# Antibody Fv design against YbeY

The target is the bacterial endoribonuclease YbeY.

Target sequence: MVKLTGRKKEKRKKGLLVSVVNLQNKVKIDKKYIQRVAEEAVSLGSRNRRKLGQRECEVGIIFVNNSYIKRLNKRYRKVNRTTDVIAFPMEEHREFTPSIPFSSRLLGDVFISAERAKVQAKDFRHSIKKEIAILTIHGILHLLSYDHARRKDGLVMRNKEQEILNQIKDFKK

Starting Fv, numbered sequentially along each chain: VH: QVQLVESGGGVVQPGRSLRLSCAASGFTFIEADMHWVRQAPGKGLEWVALITRVIGLQYYSDSVKGRFTISRDNSKNTLYLQLKSLRPDDTAVYYCVGESLSDSGRPVFHWGQGTLVTVSS VL: DIQMTQSPSSLSASIGDRVTITCRASRHINNYLNWYQHKPGRAPKLLIYEASNLEAGVPSRFSGSGSGTDFTFTISSLQPEDFATYYCQQYNNDLWAFGGGTKVDIK

A model of the two together, with the target as the first chain:
Amino acid sequence: MVKLTGRKKEKRKKGLLVSVVNLQNKVKIDKKYIQRVAEEAVSLGSRNRRKLGQRECEVGIIFVNNSYIKRLNKRYRKVNRTTDVIAFPMEEHREFTPSIPFSSRLLGDVFISAERAKVQAKDFRHSIKKEIAILTIHGILHLLSYDHARRKDGLVMRNKEQEILNQIKDFKK
Amino acid sequence: QVQLVESGGGVVQPGRSLRLSCAASGFTFIEADMHWVRQAPGKGLEWVALITRVIGLQYYSDSVKGRFTISRDNSKNTLYLQLKSLRPDDTAVYYCVGESLSDSGRPVFHWGQGTLVTVSS
Amino acid sequence: DIQMTQSPSSLSASIGDRVTITCRASRHINNYLNWYQHKPGRAPKLLIYEASNLEAGVPSRFSGSGSGTDFTFTISSLQPEDFATYYCQQYNNDLWAFGGGTKVDIK
């Protein structure tokens, strides 16, 4: 890595890097597809939000099994209430890793239970690929500080999720 | 420039323990996933363990599970592998491997030069 | 666990020969496969990423193809510096797996 890593080269999306990590074998993961979904979610979800508008950022999407996501949820005490996806904004990691210098680049990580996504895809009668995309979008919007605890905020988040889903329907495989 | 320097290898008797270290520089260590890979004499490359970035989820190959412990000290930019209950078939060169993103957003794998562990009577 | 079956385990070839190495995954790994060159006393060197993409600075005589479960690595015209052992590695699952390696001896 060169010492000028802060000097950016534009590729697909300006100022965004997406890491996709797969730590389970129950569900086939298409890393490039998930990377593109996450890129679209950050792009559309960060429009008019200052958190991402002035610097390059990175997000992580990590696929795990049910046992790992349950341990993650328990250990970090309900960072996210869903057992299918947990979003870890960067500031929430400081509580358990004091004095660690963080890059201003990392927005956070989204952990997804691939096993739960498979079950939910069957329950909702759509593809696993679509369910994984939905959970990825949901987790990304939580990293961007969308909130659905209040009814009005929940409508904003759902509308943004649908906007992103509409855009990814046009992705070629 | 990215550098990964392993240390702590040596000759040990079966059943003993050893701790390997990997000093990292040239990238943001806390944001990298870190792996250990080994190569026994006359054998191929074998993945050993992973510790994920930031929160440090730990994963192991079946050959070492329960005997080896991967850890990281993000304040020292250092990756560790604690080898317990060593067997002669743990004899290998142990490589530290860092996983980061390139400017184009693809994973890039940075390899150290390795440290030799010899387990013999 | 994903198993990688690499063949042949060794081969001998003359300078200028075309060398072909194959790698088969026990599960579908899309195109998330690396090819490495490994020489004694050195760290493994990445040659090909995502099954078919040439790493920067790697000579164009090296190439890779395949997707899913079946992958091929080719050296179009073997050179003296290509004496090494070659490994495939899957990273569709980040609990990595390597092929058994192919030792290329130059005659």
């Amino acid at each position: 890595m060169v010492k000028l890593t802060g000097r950016k080269k534009e590729k697909r999306k300006k100022g965004l890097l997406v890491s996709v990590v797969n730590l389970q074998n129950k569900v086939k993961i298409d890393k490039k597809y998930i990377q593109r979904v996450a890129e679209e979610a950050v792009s559309l979800g960060s429009r008019n939000r200052r958190k991402l508008g002035q610097r390059e950022c990175e997000v992580g999407i990590i696929f795990v099994n049910n046992s790992y996501i349950k341990r993650l949820n328990k250990r970090y005490r309900k960072v996210n209430r869903t057992t299918d996806v947990i979003a870890f904004p960067m500031e929430e990691h400081r509580e358990f890793t004091p004095s660690i210098p963080f890059s201003s680049r990392l927005l956070g990580d989204v952990f997804i239970s691939a096993e739960r996504a498979k079950v939910q895809a069957k329950d909702f009668r759509h593809s696993i690929k679509k369910e994984i995309a939905i959970l990825t979008i949901h987790g990304i919007l939580h990293l961007l500080s969308y909130d659905h605890a209040r009814r009005k905020d929940g409508l904003v988040m759902r509308n943004k999720e649908q906007e992103i889903l509409n855009q990814i329907k046009d992705f070629k495989k | 420039q990215v550098q990964l320097v392993e240390s702590g290898g040596g000759v040990v008797q079966p059943g003993r323990s050893l701790r390997l270290s990997c000093a990292a520089s040239g990238f943001t260590f806390i944001e990298a996933d870190m792996h250990w890979v080994r190569q026994a004499p006359g054998k191929g490359l074998e993945w050993v363990a992973l510790i994920t970035r930031v929160i440090g989820l730990q994963y192991y190959s079946d050959s070492v599970k329960g005997r080896f412990t991967i850890s990281r000290d993000n304040s020292k930019n250092t990756l560790y592998l604690q080898l317990k209950s060593l067997r002669p078939d743990d004899t290998a060169v142990y490589y530290c491997v860092g996983e980061s993103l390139s400017d184009s957003g693809r994973p890039v794998f940075h390899w150290g030069q390795g440290t030799l562990v010899t387990v013999s009577s | 666990d994903i198993q990688m079956t690499q063949s042949p385990s060794s081969l001998s070839a003359s300078i200028g020969d075309r060398v072909t190495i194959t790698c088969r995954a026990s599960r579908h790994i899309n195109n998330y496969l690396n090819w490495y060159q490994h020489k004694p006393g050195r760290a493994p060197k990445l040659l090909i990423y995502e099954a078919s993409n040439l790493e920067a600075g790697v000579p164009s005589r090296f190439s890779g193809s395949g997707s899913g479960t079946d992958f091929t690595f080719t050296i179009s015209s073997l050179q003296p510096e290509d004496f090494a052992t070659y490994y495939c590695q899957q990273y569709n699952n980040d609990l990595w797996a390597f092929g058994g390696g192919t030792k290329v001896d130059i005659k």

All structures and binding changes here are computational predictions, not experimental observations.

## 1. Heavy-chain positions 33 and 54

With heavy-chain D to Y at position 33 and V to L at position 54, the variant scores far below the starting design. D33, in CDR-H1, only grazes target V21, while V54, in CDR-H2, rests against target H93. Both side chains grow, so crowding is possible, but no reliable complex is predicted and neither mutation can be singled out.

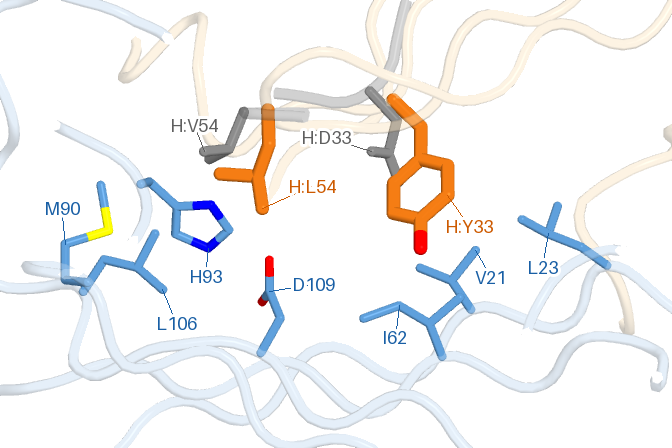
Heavy-chain D to Y at position 33 and V to L at position 54 near target V21 and H93, with old side chains gray, new ones orange and target residues blue. Each close-up shows one of several predicted models, with close polar atoms joined by dashes; a bond that most other predictions lack is treated as absent in the text.

## 2. Heavy-chain position 55

Heavy-chain I to A at position 55 scores far below the working design, still the starting sequence. I55, in CDR-H2, sits against target L72, Y76 and F111. Alanine probably leaves this hydrophobic patch underfilled, and the variant has no dependable placement.

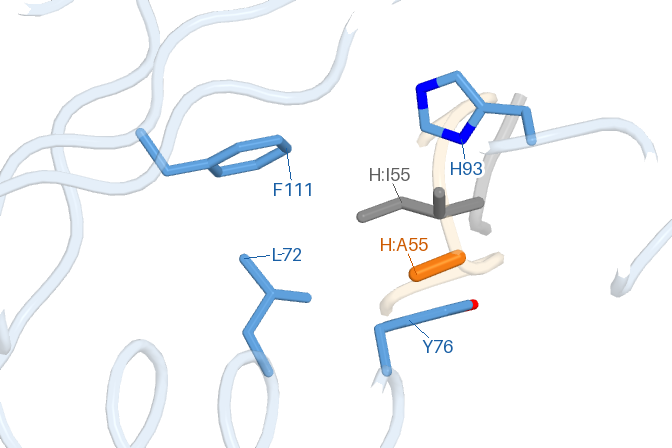
Heavy-chain I to A at position 55, with target L72, Y76 and F111.

## 3. Heavy-chain 54 and light-chain 94

Pairing heavy-chain V to L at position 54 with light-chain D to A at position 94 gives a variant that scores far below the working design. D94, in CDR-L3, contacts target V21, hydrogen-bonds to the backbone of target N22 and forms a salt bridge with target K31. Alanine lacks the carboxylate, a plausible reason why no clear binding mode emerges, though the leucine may contribute.

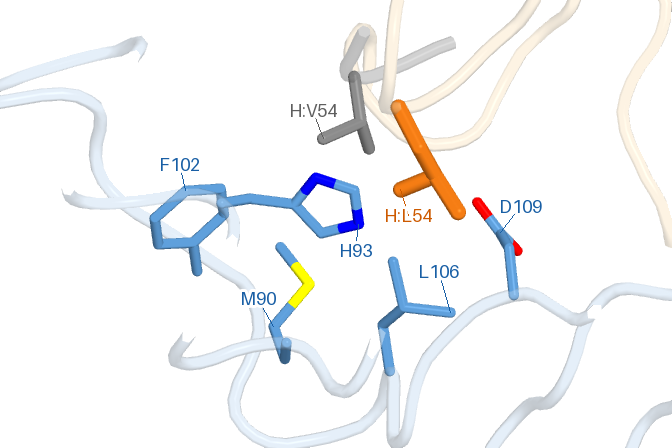
Heavy-chain V to L at position 54, with target M90, H93 and L106.

## 4. Heavy-chain positions 55 and 58

This variant carries heavy-chain I to A at position 55 and Q to E at position 58, and it scores far below the working design. Q58, in CDR-H2, only brushes target Y68. The complex is again uncertain, as with the alanine alone, so little is learned about the glutamate.

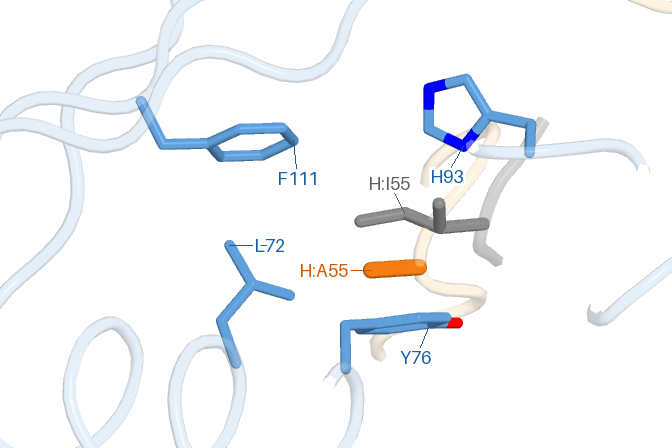
Heavy-chain I to A at position 55 beside target L72, Y76, H93 and F111.

## 5. Heavy-chain positions 33 and 105

Heavy-chain D to Y at position 33, together with G to N at position 105, scores far below the working design. G105, in CDR-H3, makes only glancing contact with target L17, V18 and Q35. No trustworthy structure results. Both variants with Y33 have now fared poorly, which casts suspicion on the bulky ring.

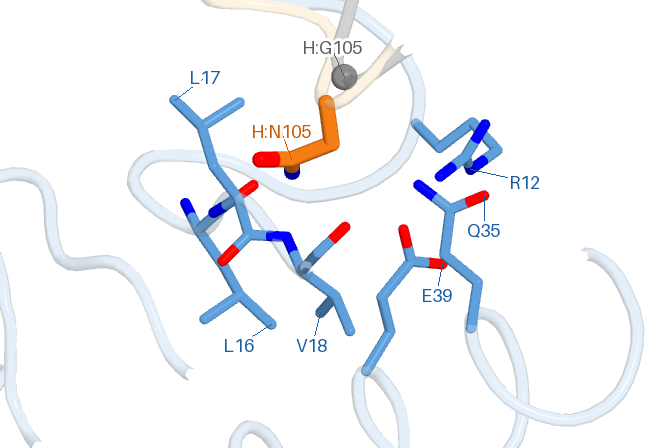
Heavy-chain G to N at position 105, with target L17, V18, Q35 and E39.

## 6. Heavy-chain 105 and light-chain 94

Combining heavy-chain G to N at position 105 with light-chain D to A at position 94, the variant scores far below the working design. Its placement is unresolved. Losing the aspartate's pairing with target K31 could explain this, but the pair alone cannot separate the two mutations.

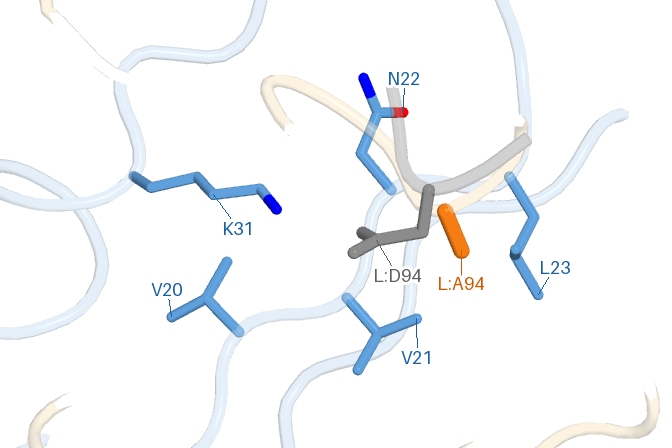
Light-chain D to A at position 94, with target V21, N22 and K31.

## 7. Heavy-chain position 54

On its own, heavy-chain V to Q at position 54 scores far below the working design. Valine offers target H93 a nonpolar surface, whereas glutamine brings an amide that needs hydrogen-bond partners. That mismatch may be why no convincing complex is predicted.

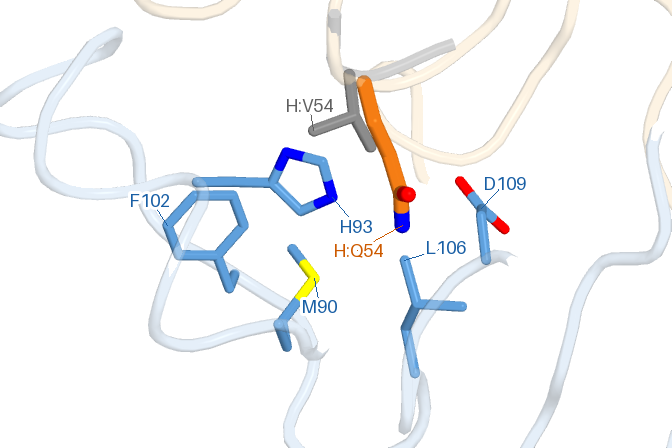
Heavy-chain V to Q at position 54, with target M90, H93 and F102.

## 8. Heavy-chain positions 53 and 101

The mutations are heavy-chain R to V at position 53 and L to Y at position 101, and the result scores far below the working design. R53, in CDR-H2, forms salt bridges with target E58 and D109 and leans on target L106. L101, in CDR-H3, lies against target L17, S19 and E58. Lost charge or added bulk could each account for the uncertain binding mode.

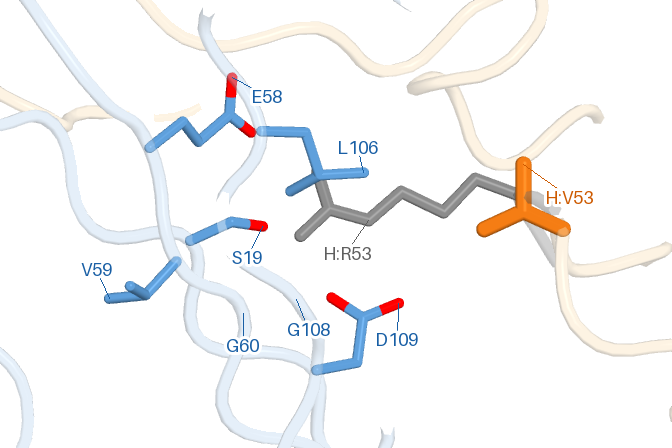
Heavy-chain R to V at position 53, with target E58, L106 and D109.

## 9. Heavy-chain position 105

By itself, heavy-chain G to N at position 105 scores above the working design and is carried forward. Where glycine hardly reached the target, asparagine rests on L17 and hydrogen-bonds to the V18 backbone and to E39, while its own backbone bonds to Q35. A small amide seems well suited to linking this target strand and helix.

Variants 5 and 6 differ from this one only by heavy-chain Y33 and light-chain A94 respectively, so each of those is costly alongside N105.

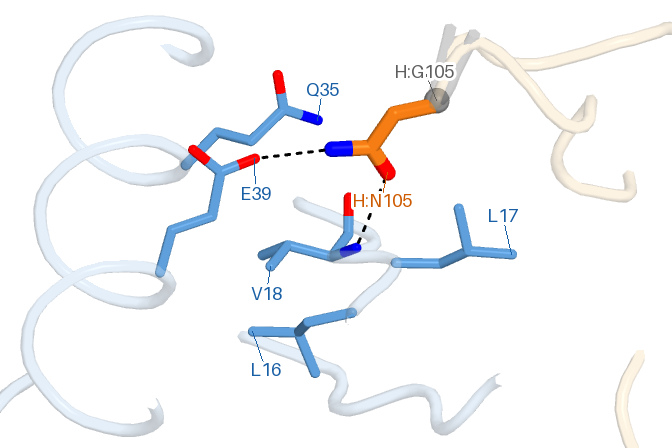
Heavy-chain G to N at position 105 among target L16, L17, V18, Q35 and E39.

## 10. Heavy-chain position 53

Heavy-chain R to N at position 53 scores far below the new working design. Short, neutral asparagine cannot replace arginine's salt bridges to target E58 and D109, and the complex is left in doubt. Together with variant 8, this suggests that the acidic pair needs a long, positive partner.

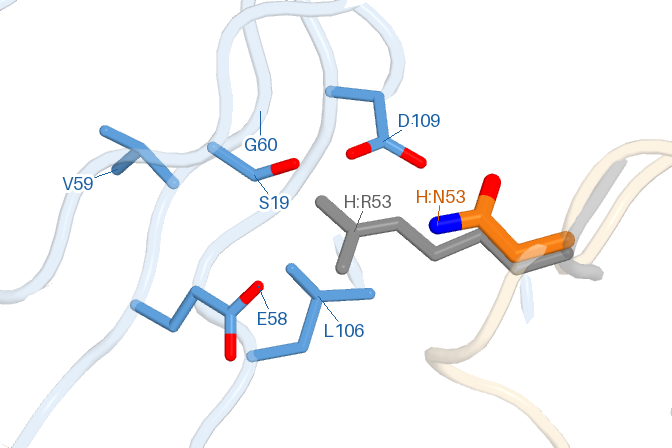
Heavy-chain R to N at position 53, with target E58 and D109.

## 11. Heavy-chain positions 55 and 105

With heavy-chain I to L at position 55 and N to M at position 105, the variant scores below the working design. L55 keeps target F88 and F111 and gains H93, but gives up L72 and Y76. M105 lies against target R12 and Q35 without any of asparagine's hydrogen bonds. Contacts also shift elsewhere, with light-chain R27 losing its bond to the target N25 backbone. Either mutation could be responsible.

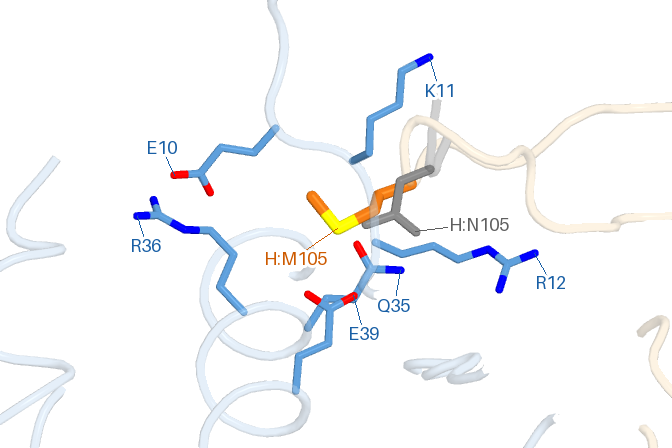
Heavy-chain N to M at position 105, with target R12, Q35 and E39.

## 12. Light-chain positions 93 and 94

Light-chain N to S at position 93 plus D to A at position 94 scores far below the working design. N93 hydrogen-bonds to the backbone of target Q24, next to where D94 engages target N22 and K31. Shortening both probably weakens the hold of CDR-L3, and no reliable placement remains. The serine's share is unknown.

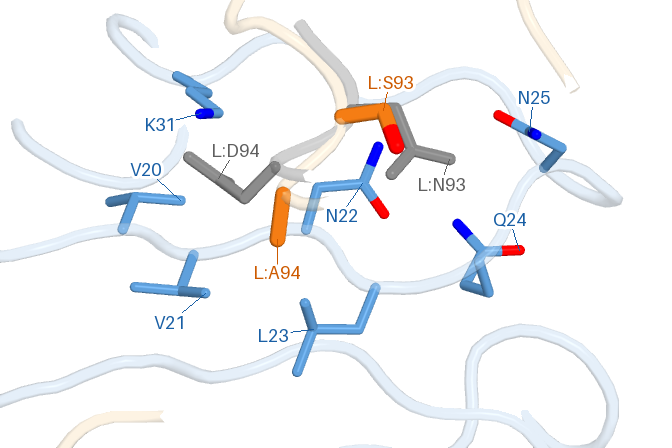
Light-chain N to S at position 93 and D to A at position 94, with target N22, Q24 and K31.

## 13. Light-chain position 95

A single mutation, light-chain L to V at position 95, scores far below the working design. L95 only skims target N22 and L23, so its contacts do not explain why the predicted complex becomes unreliable. The beta-branched valine might disturb the shape of CDR-L3.

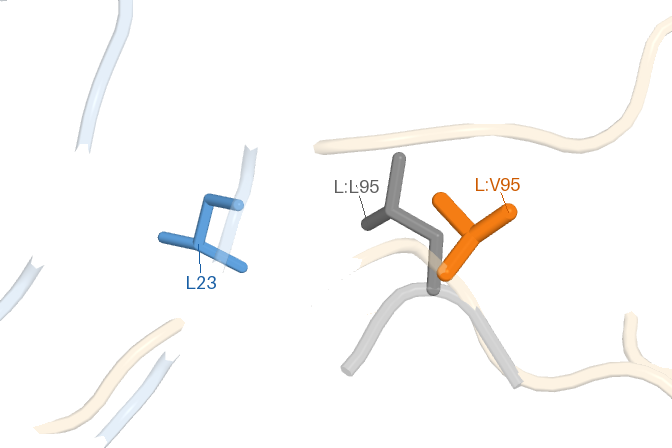
Light-chain L to V at position 95, with target L23.

## 14. Heavy-chain positions 54 and 58

Together, heavy-chain V to L at position 54 and Q to E at position 58 score above the working design, and both are kept. L54 meets target H93 as valine did, and heavy-chain E58 retains the backbone hydrogen bond that Q58 makes to target Y68 in the working design. Light-chain N92 loses a bond to the target I29 backbone.

These contacts do not account for the gain, and neither mutation can take the credit alone. The result does suggest that leucine's partners were the trouble in variants 1 and 3.

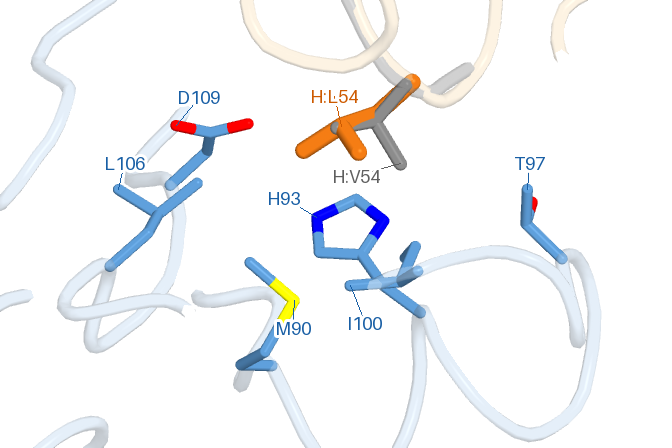
Heavy-chain V to L at position 54, with target M90, H93, I100 and L106.

## 15. Heavy-chain position 31

Heavy-chain E to K at position 31 scores about level with the working design, which stays as it is. E31, in CDR-H1, touches target L106 but lies near the like-charged target E58. Lysine turns that repulsion into a salt bridge and hydrogen-bonds to target S104. The lost L106 contact and the cost of desolvating lysine may cancel the benefit.

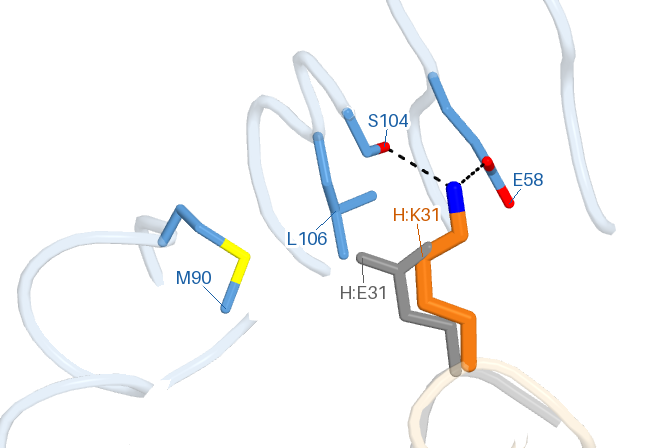
Heavy-chain E to K at position 31, with target E58, S104 and L106.

## 16. Heavy-chain 28 and light-chain 94

When heavy-chain T to S at position 28 joins light-chain D to A at position 94, the variant scores far below the working design. Neither residue at 28, in CDR-H1, contacts the target consistently, while A94 loses all the contacts of D94, making it the likelier cause. The Fv shifts, and the heavy chain loses contacts from E31 to target L106, I55 to target L72 and N105 to target Q35.

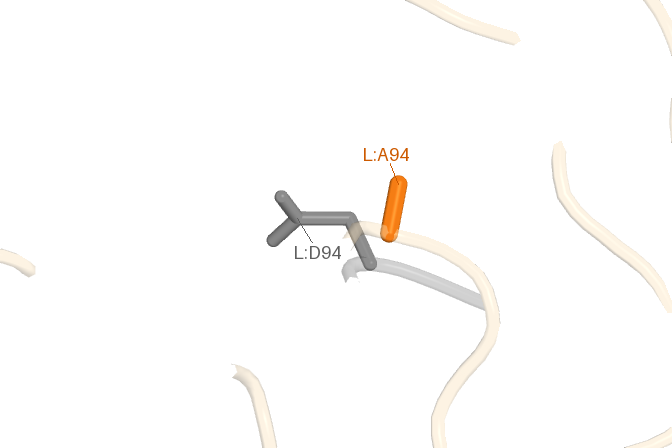
Close-up of light-chain D to A at position 94.

## 17. Heavy-chain 55 and light-chain 30

Heavy-chain I to A at position 55 with light-chain N to D at position 30 scores below the working design. In CDR-L1, D30 turns a marginal contact into a salt bridge with target K28, although light-chain H28 loses its hydrogen bond to that lysine. A55 gives up target L72 and F111 and scarcely reaches Y76. As in variant 2, lost hydrophobic packing is the probable cost.

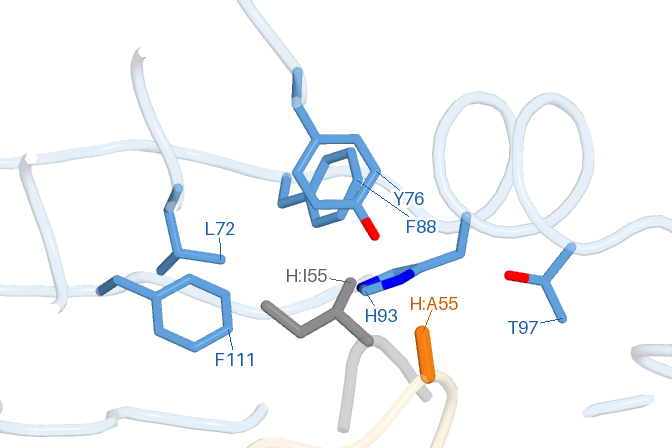
Heavy-chain I to A at position 55, with target L72, Y76, F88 and F111.

## The final design

Variant 14 is the best overall. It carries heavy-chain V to L at position 54, Q to E at position 58 and G to N at position 105. It scores far above the start, with a confidently predicted interface.

Final sequence: VH: QVQLVESGGGVVQPGRSLRLSCAASGFTFIEADMHWVRQAPGKGLEWVALITRLIGLEYYSDSVKGRFTISRDNSKNTLYLQLKSLRPDDTAVYYCVGESLSDSNRPVFHWGQGTLVTVSS VL: DIQMTQSPSSLSASIGDRVTITCRASRHINNYLNWYQHKPGRAPKLLIYEASNLEAGVPSRFSGSGSGTDFTFTISSLQPEDFATYYCQQYNNDLWAFGGGTKVDIK

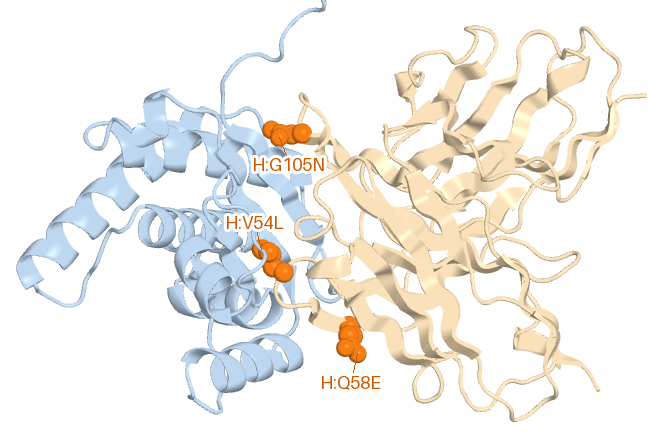
The final complex, with the target pale blue, the Fv pale orange and the mutated side chains as orange spheres.

## What YbeY wants from a binder

The predictions favor two charged anchors: heavy-chain R53 against target E58 and D109, and light-chain D94 against target K31 and the N22 backbone. They also favor isoleucine at heavy-chain 55 to cover target L72, Y76 and F111, and a small amide at heavy-chain 105 to bond with target V18 and E39. Heavy-chain 54 appears to need a nonpolar side chain beside target H93, with leucine doing best in the company of heavy-chain E58.

The predictions argue against neutralizing either anchor, and against heavy-chain Y33, Q54 or A55. Light-chain L95 is best retained despite its sparse contacts. New salt bridges, from heavy-chain K31 or light-chain D30, bring no net predicted gain in the variants that carry them.